Side-chain substitutions in a minibinder against VacJ

The target is VacJ, represented by this sequence: MKLLNRSALSVKPTQAFVDWINSLEPTVGEDDLTLDDVERESTVYLIPEMDTPEALAAYVRERHLDLLETELRGWEEDSRQWPEPLDWALFEQFLIVEHSYLALDLDDEVPMEISEIDDELLLETDED

The starting minibinder has this sequence: PSESRRRFLRVANRVVDAAKKKMKEMKRKIKNAKSKADKKKYERKLAILISLLKQILALQAEANLPGVKGNRRAQYLLGKRARTILTKVIAV

Here is the predicted structure of the unmutated complex.
């Protein structure tokens, strides 16, 4: 078991976020995605270890647009379909942030590998 | 097909193509590796790519199951999962 020098934010959807997802494509006779469906695809963000609850709150406030945009883009790449404005109010309406101070790697044998994400390689046209 | 299904198929094809391209690159790097440490690093990356390719192939199979193929919500969710896999392939 390996200790990380990171804490974790589990970023989870609200029903308002799910309602937005379900609004993006009209359907006939199909069930909407549930909160459980969307939550199962949630992302964990590794963050610096914070000394105080106040430092954590300040960090989340600083990064909330990065979190919000990442979550919106994960479900809809076309930013024209995103709610406006992108702000703290929308962040609070759409996302629940859960903090875990301690992050452990359960894999004793395989080293953790870290790579940078190059968004340029992700952005192929949808216009094919 | 629905828009959700067309997007899933496009993303899934991009994942397969990117994974296969990177797998070829990793196989070449393994063959030409100058140290045991480098060779082991590239072998781990190749193993990750093989796993990601298996995962997208499983999603493609699920996307074609009866009751799933015509279900726009199911195709939308599969599309989200496919983009997650694409992000991981690109990062390798």
């Amino acid at each position: 078991m390996k200790l990380l020098n990171r804490s974790a934010l589990s970023v989870k959807p609200t029903q308002a976020f799910v309602d937005w997802i379900n609004s993006l494509e009209p359907t006939v006779g199909e069930d909407d995605l549930t909160l459980d469906d969307v939550e199962r695809e949630s992302t964990v963000y590794l963050i610096p270890e914070m000394d105080t609850p106040e430092a954590l709150a300040a960090y989340v406030r600083e990064r909330h647009l990065d979190l919000l945009e990442t979550e919106l883009r994960g479900w809809e790449e076309d930013s024209r379909q995103w709610p406006e404005p992108l702000d703290w109010a929308l962040f609070e309406q759409f996302l629940i942030v859960e903090h875990s101070y301690l992050a452990l790697d359960l894999d004793d044998e395989v080293p953790m590998e870290i790579s940078e994400i190059d968004d340029e390689l992700l952005l192929e046209t949808d216009e094919d | 097909p629905s828009e959700s299904r067309r997007r899933f198929l496009r993303v899934a094809n991009r994942v397969v193509d990117a994974a296969k391209k990177k797998m070829k690159e990793m196989k070449r790097k393994i063959k030409n590796a100058k140290s045991k440490a480098d060779k082991k690093k590239y072998e781990r990356k190749l193993a990750i790519l093989i796993s990601l390719l298996k995962q997208i192939l499983a999603l493609q199979a699920e996307a074609n199951l009866p009751g799933v193929k015509g279900n726009r919500r199911a195709q939308y969710l599969l599309g989200k999962r496919a983009r997650t896999i694409l992000t991981k392939v690109i990062a390798v």

All structures and effects on binding described here are computed rather than measured.

The first step, Glu3→Arg in the binder's first helix, is predicted to be neutral. The glutamate sits near the like charge of target Glu25, whereas arginine rests against that residue and forms a salt bridge with target Glu76. Binder Arg7 loses its own bridge to that glutamate, so one ion pair may simply replace another. The starting sequence remains the working design.

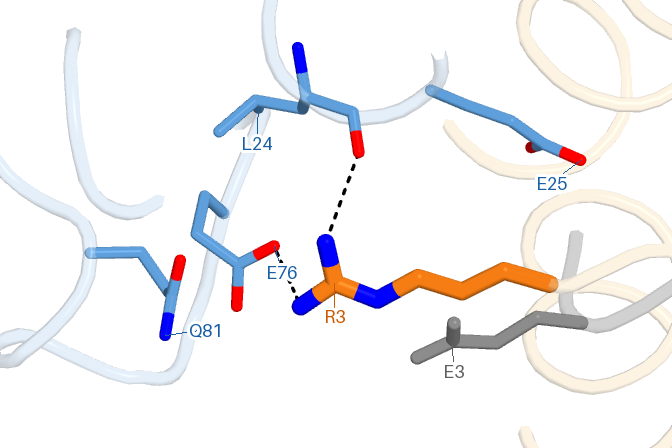
Glu3→Arg near target Glu25 and Glu76, with the old side chain in gray, the new one in orange and target residues in blue. Only one of the repeated predictions is pictured each time, with dashes for its possible hydrogen bonds; a bond that most other predictions lack is treated as absent in the text.

Ala91→Ile, at the end of the third helix, is predicted to destabilize the complex and is set aside. The alanine backbone hydrogen-bonds to target Ser115. The variant cannot be placed reliably on the target, so crowding by the branched side chain is only a possible explanation.

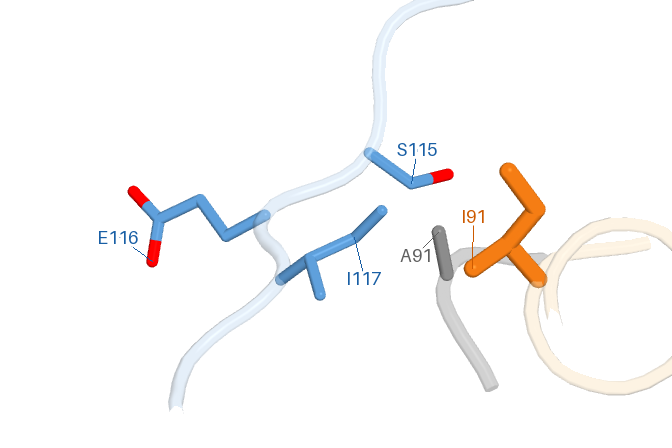
Ala91→Ile beside target Ser115, Glu116 and Ile117.

Combining Arg44→Tyr in the second helix with Lys80→Tyr in the third is computed to be highly unfavorable. In the working design, Arg44 pairs with target Glu113, and Lys80 lies against target Glu41, Gly74 and Trp75. Removing two positive charges that face acidic residues is plausibly costly, but the variant's contacts are too uncertain to confirm this. Neither tyrosine is kept.

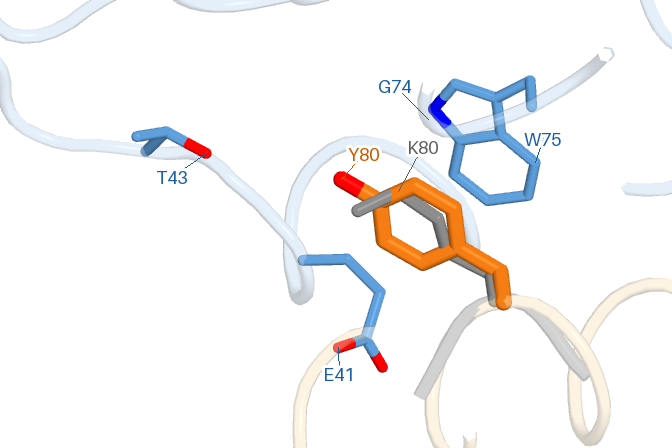
Lys80→Tyr with target Glu41, Gly74 and Trp75.

With Lys80→Trp and Arg81→Lys, predicted binding is greatly reduced. Both original residues touch target Glu41, the arginine through a salt bridge. No dependable bound arrangement emerges for the variant. A rigid indole may fit poorly where a flexible lysine lay, though the shorter side chain at position 81 could also contribute. The working design stands.

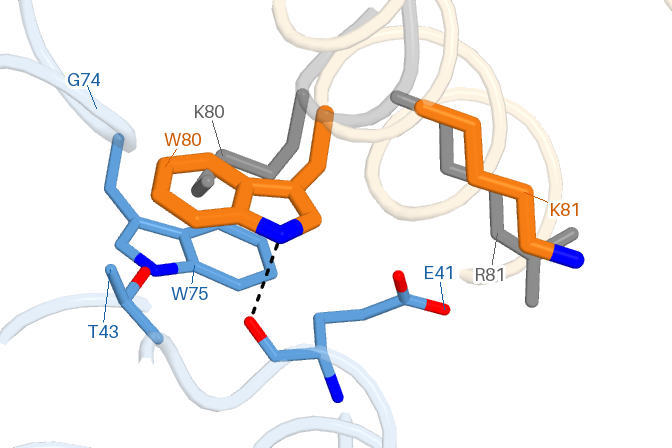
Lys80→Trp and Arg81→Lys near target Glu41, Thr43, Gly74 and Trp75.

The next step joins Tyr76→Lys and Ile90→Ala, both in the third helix, and is predicted to stabilize the complex greatly. Lysine preserves the tyrosine's packing against target Ile21, Leu33 and Trp75 and its hydrogen bond to the Trp75 backbone, while adding a salt bridge to target Glu76. Alanine still touches target Leu121 and now also meets target Asp118, with a hydrogen bond between their backbones. Elsewhere, binder Ala18 reaches target Leu121, and binder Arg83 comes up against target Arg73. Better charge matching and a closer approach of the helix may both matter, but their shares cannot be separated. Both substitutions enter the working design.

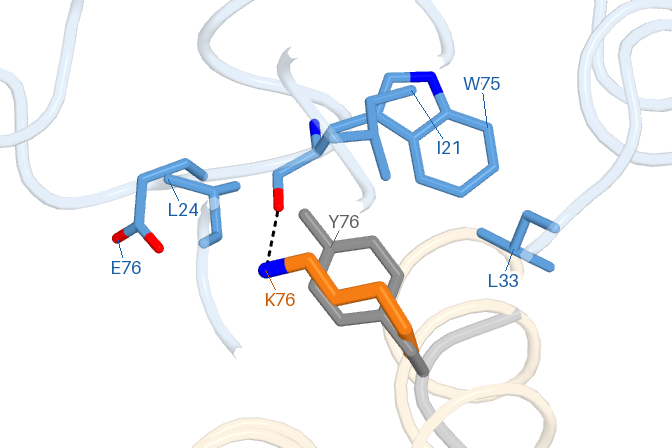
Tyr76→Lys among target Ile21, Leu33, Trp75 and Glu76.

Glu3→Lys together with the loop substitution Asn71→Asp leaves predicted binding essentially unchanged. The lysine adds packing against target Glu25 and a hydrogen bond to the backbone of target Leu24, while neither residue at position 71 engages the target consistently. The added contacts appear to be worth little, and the pair is not retained.

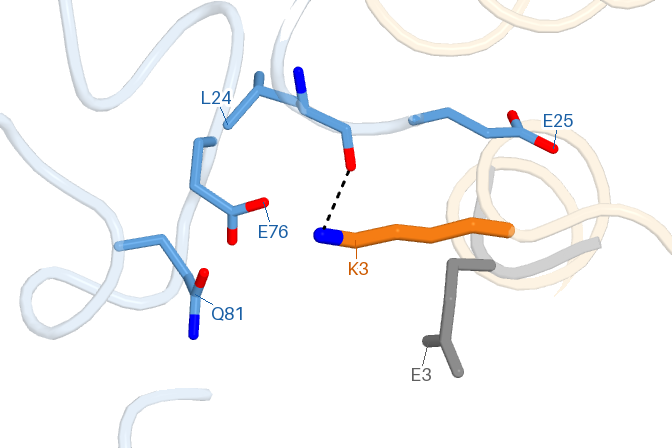
Glu3→Lys near target Leu24, Glu25 and Glu76.

Arg72→His with Ala91→Asn, at opposite ends of the third helix, is predicted to be strongly deleterious. Histidine, shorter and mostly uncharged, touches target Thr27 and Asp31 but lacks the arginine's salt bridge to target Glu25. Asparagine stays against target Ile117 and bonds through its backbone to target Ser115. Binder Lys76 and Leu77 both lose their packing against target Trp75, suggesting a disturbance along the helix. Both substitutions are dropped.

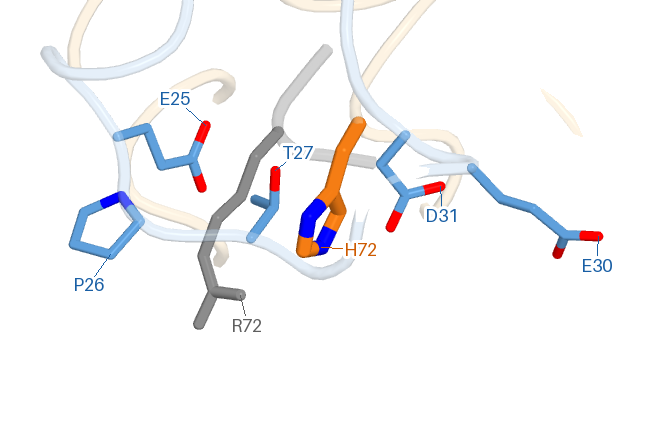
Arg72→His beside target Glu25, Thr27 and Asp31.

When Glu3→Asn accompanies Ala90→Tyr, predicted binding is sharply reduced. Asparagine merely adds contact with target Glu25. Tyrosine still touches target Leu121 but gives up the alanine's backbone hydrogen bond and packing with target Asp118, and binder Ala18, Lys76 and Leu77 also lose contacts. Since position 3 has tolerated other changes, the large ring is the likelier cause, perhaps by holding the helix away. Neither change is adopted.

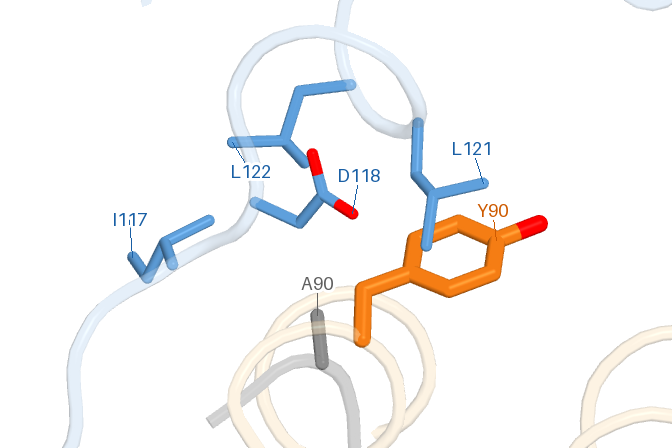
Ala90→Tyr with target Ile117, Asp118, Leu121 and Leu122.

Arg83→Trp, in the third helix, is computed to be favorable. The arginine forms a salt bridge with target Glu77 and hydrogen bonds to the target backbone, but it also sits close to the positive charge of target Arg73. Tryptophan gives up those polar bonds and keeps the packing against target Arg73, Gly74, Glu77 and Leu122, probably gaining by covering this patch without repulsion. Binder Arg7 meanwhile trades its bridge to target Glu76 for hydrogen bonds to the target backbone. Trp83 joins the working design.

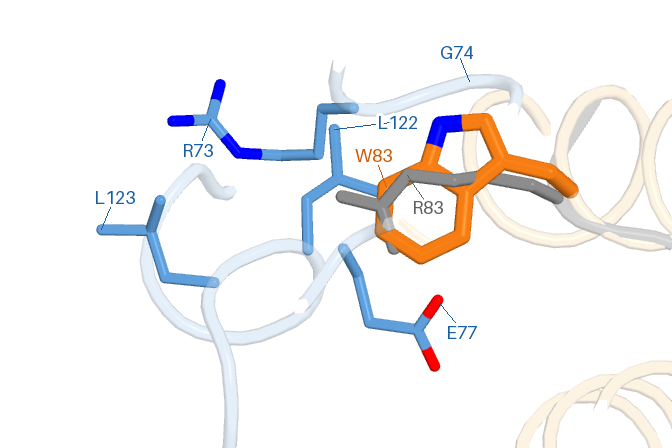
Arg83→Trp against target Arg73, Gly74, Glu77 and Leu122.

The pairing of Arg44→Pro and Ala91→Lys is predicted to be very harmful and is discarded. Proline abandons the salt bridge to target Glu113 and, lacking an amide hydrogen, may distort the second helix. Lysine makes a backbone hydrogen bond to target Ser115 but loses the alanine's contact with target Ile117. Either change could account for the result.

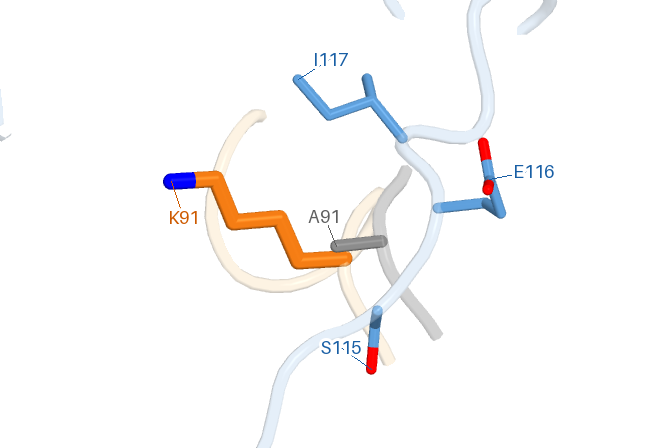
Ala91→Lys near target Ser115, Glu116 and Ile117.

Arg72→Tyr and Arg73→Phe, at the start of the binder's third helix, are together predicted to destabilize the complex. Tyrosine hydrogen-bonds to target Thr27, and phenylalanine lies along target Asp31, Asp32 and Leu33, but the arginines' salt bridges to target Glu25 and Asp37 disappear. Aromatic contact seems a poor exchange for charge pairing on this acidic stretch, and the arginines stay.

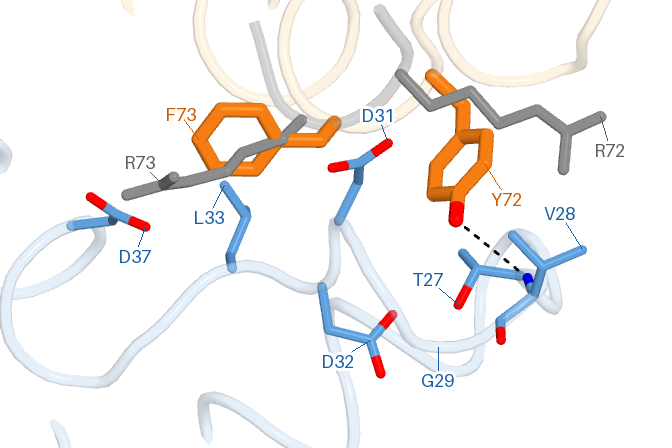
Arg72→Tyr and Arg73→Phe along target Thr27, Asp31, Asp32, Leu33 and Asp37.

On its own, Ala91→Leu is computed to be unfavorable. Leucine keeps the contact with target Ile117 and adds a backbone hydrogen bond to target Ser115, while binder Arg14 loses its bond to target Leu122. These contacts do not clearly explain the outcome, although the earlier isoleucine result also suggests that bulk is unwelcome here. Alanine is retained.

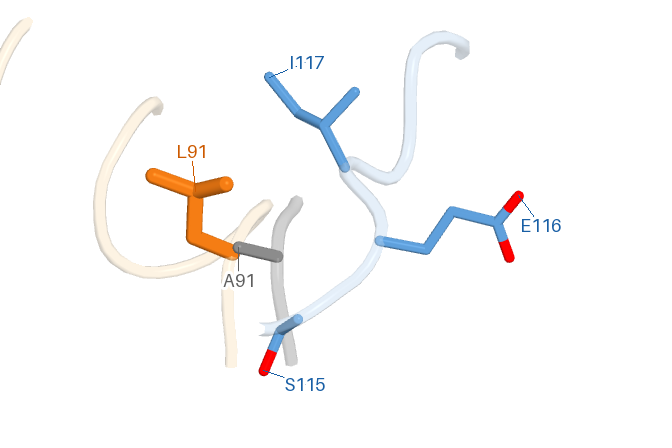
Ala91→Leu beside target Ser115, Glu116 and Ile117.

A step combining Arg7→His in the first helix with Lys80→Phe is predicted to be deleterious. The arginine hydrogen-bonds to the backbone of target Arg73, Gly74 and Trp75 and pairs with target Glu77, whereas histidine only grazes this region. Phenylalanine keeps the lysine's packing partners but loses its hydrogen bond to the backbone of target Glu41. Each change removes charge and polar bonding, so either may be responsible, and neither is carried forward.

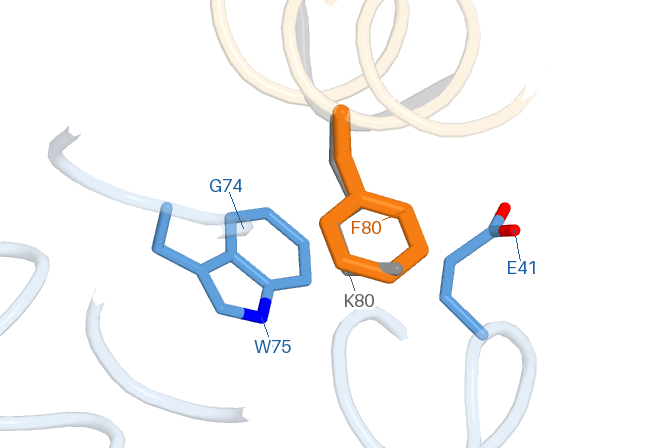
Lys80→Phe with target Glu41, Gly74 and Trp75.

Arg14→Asn, in the first helix, is predicted to be harmless. The arginine's hydrogen bonds to the backbone of target Leu121 and Leu122 vanish, and asparagine finds no lasting partner. Those bonds may be dispensable, or offset by a new one from binder Lys76 to the backbone of target Asn22. The working design keeps Arg14.

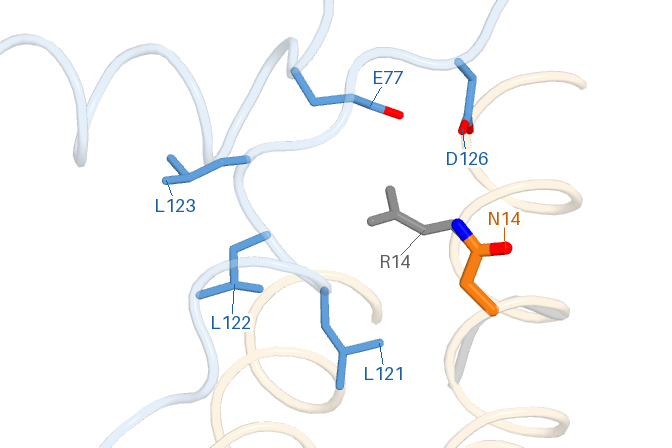
Arg14→Asn near target Glu77, Leu121 and Leu122.

Predicted binding is reduced by Trp83→Glu. Where tryptophan covers target Arg73, Gly74, Glu77 and Leu122, glutamate touches only the glycine. The smaller contact area, perhaps with repulsion from target Glu77, fits the idea that this site prefers a broad, uncharged side chain. Tryptophan remains in place.

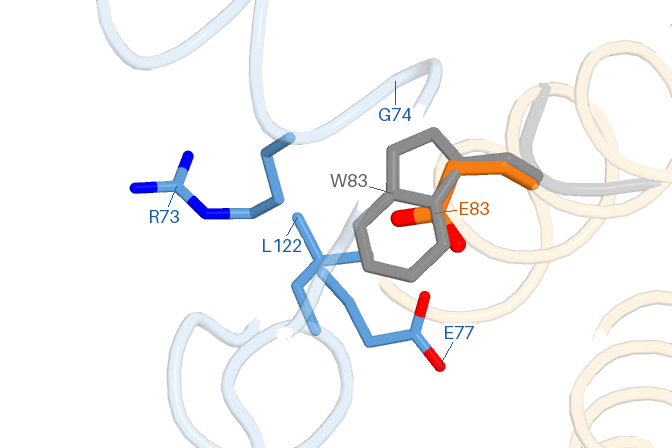
Trp83→Glu with target Arg73, Gly74, Glu77 and Leu122.

Arg44→Lys is predicted to be neutral. Lysine reproduces the arginine's salt bridge to target Glu113, which suggests that either positive group can serve here. The working design is left as it is.

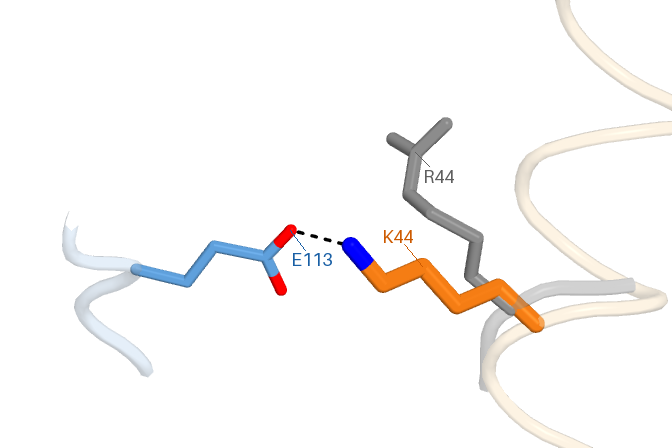
Arg44→Lys opposite target Glu113.

With Glu3→Arg and Ala90→Gly, predicted binding is about unchanged. Arginine adds a salt bridge to target Glu76 and a hydrogen bond to the backbone of target Leu24. Glycine loses the alanine's contact with target Leu121 but preserves the backbone hydrogen bond to target Asp118. A small residue may suffice at position 90, although gains and losses could also cancel. The pair is not adopted.

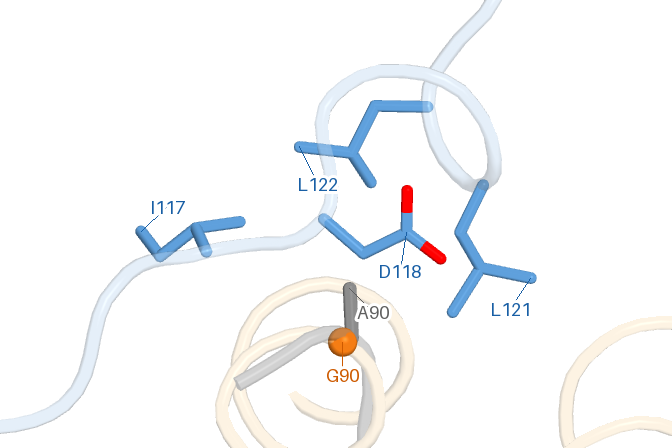
Ala90→Gly beside target Ile117, Asp118 and Leu121.

The best design of the series carries Tyr76→Lys, Arg83→Trp and Ile90→Ala. It is predicted to bind far better than the start, and its interface is modelled with confidence.

Its sequence is: PSESRRRFLRVANRVVDAAKKKMKEMKRKIKNAKSKADKKKYERKLAILISLLKQILALQAEANLPGVKGNRRAQKLLGKRAWTILTKVAAV

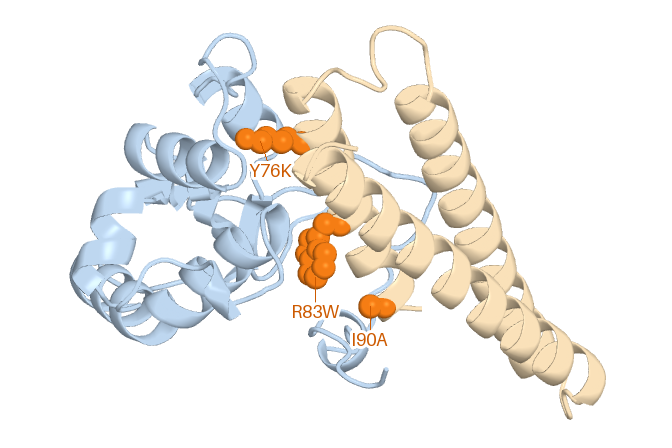
The whole final complex, with the target in pale blue, the binder in pale orange and side chains that differ from the start as orange spheres.

Against this acidic surface of VacJ, the predictions favor a binder whose third helix carries most of the interface through long, positive side chains. Binder Arg72, Arg73 and Arg81 pair with target Glu25, Asp37 and Glu41, respectively, while binder Lys76, Leu77 and Lys80 cover the region around target Leu33 and Trp75. From the binder's other helices, Arg7 reaches target Glu77, and arginine or lysine at position 44 meets target Glu113. At position 83, which faces a target arginine, tryptophan is preferred to either charged residue tried. Positions 3 and 14 appear tolerant.

The predictions also favor small residues at the end of the third helix, with alanine or possibly glycine at position 90 and alanine at 91. They disfavor bulk at those two sites, proline at 44, and aromatic rings or histidine in place of the positive residues at 7, 44, 72, 73 and 80. The preferences at 83 and 91 rest on single substitutions, whereas most of the others are inferred from paired changes and are less certain.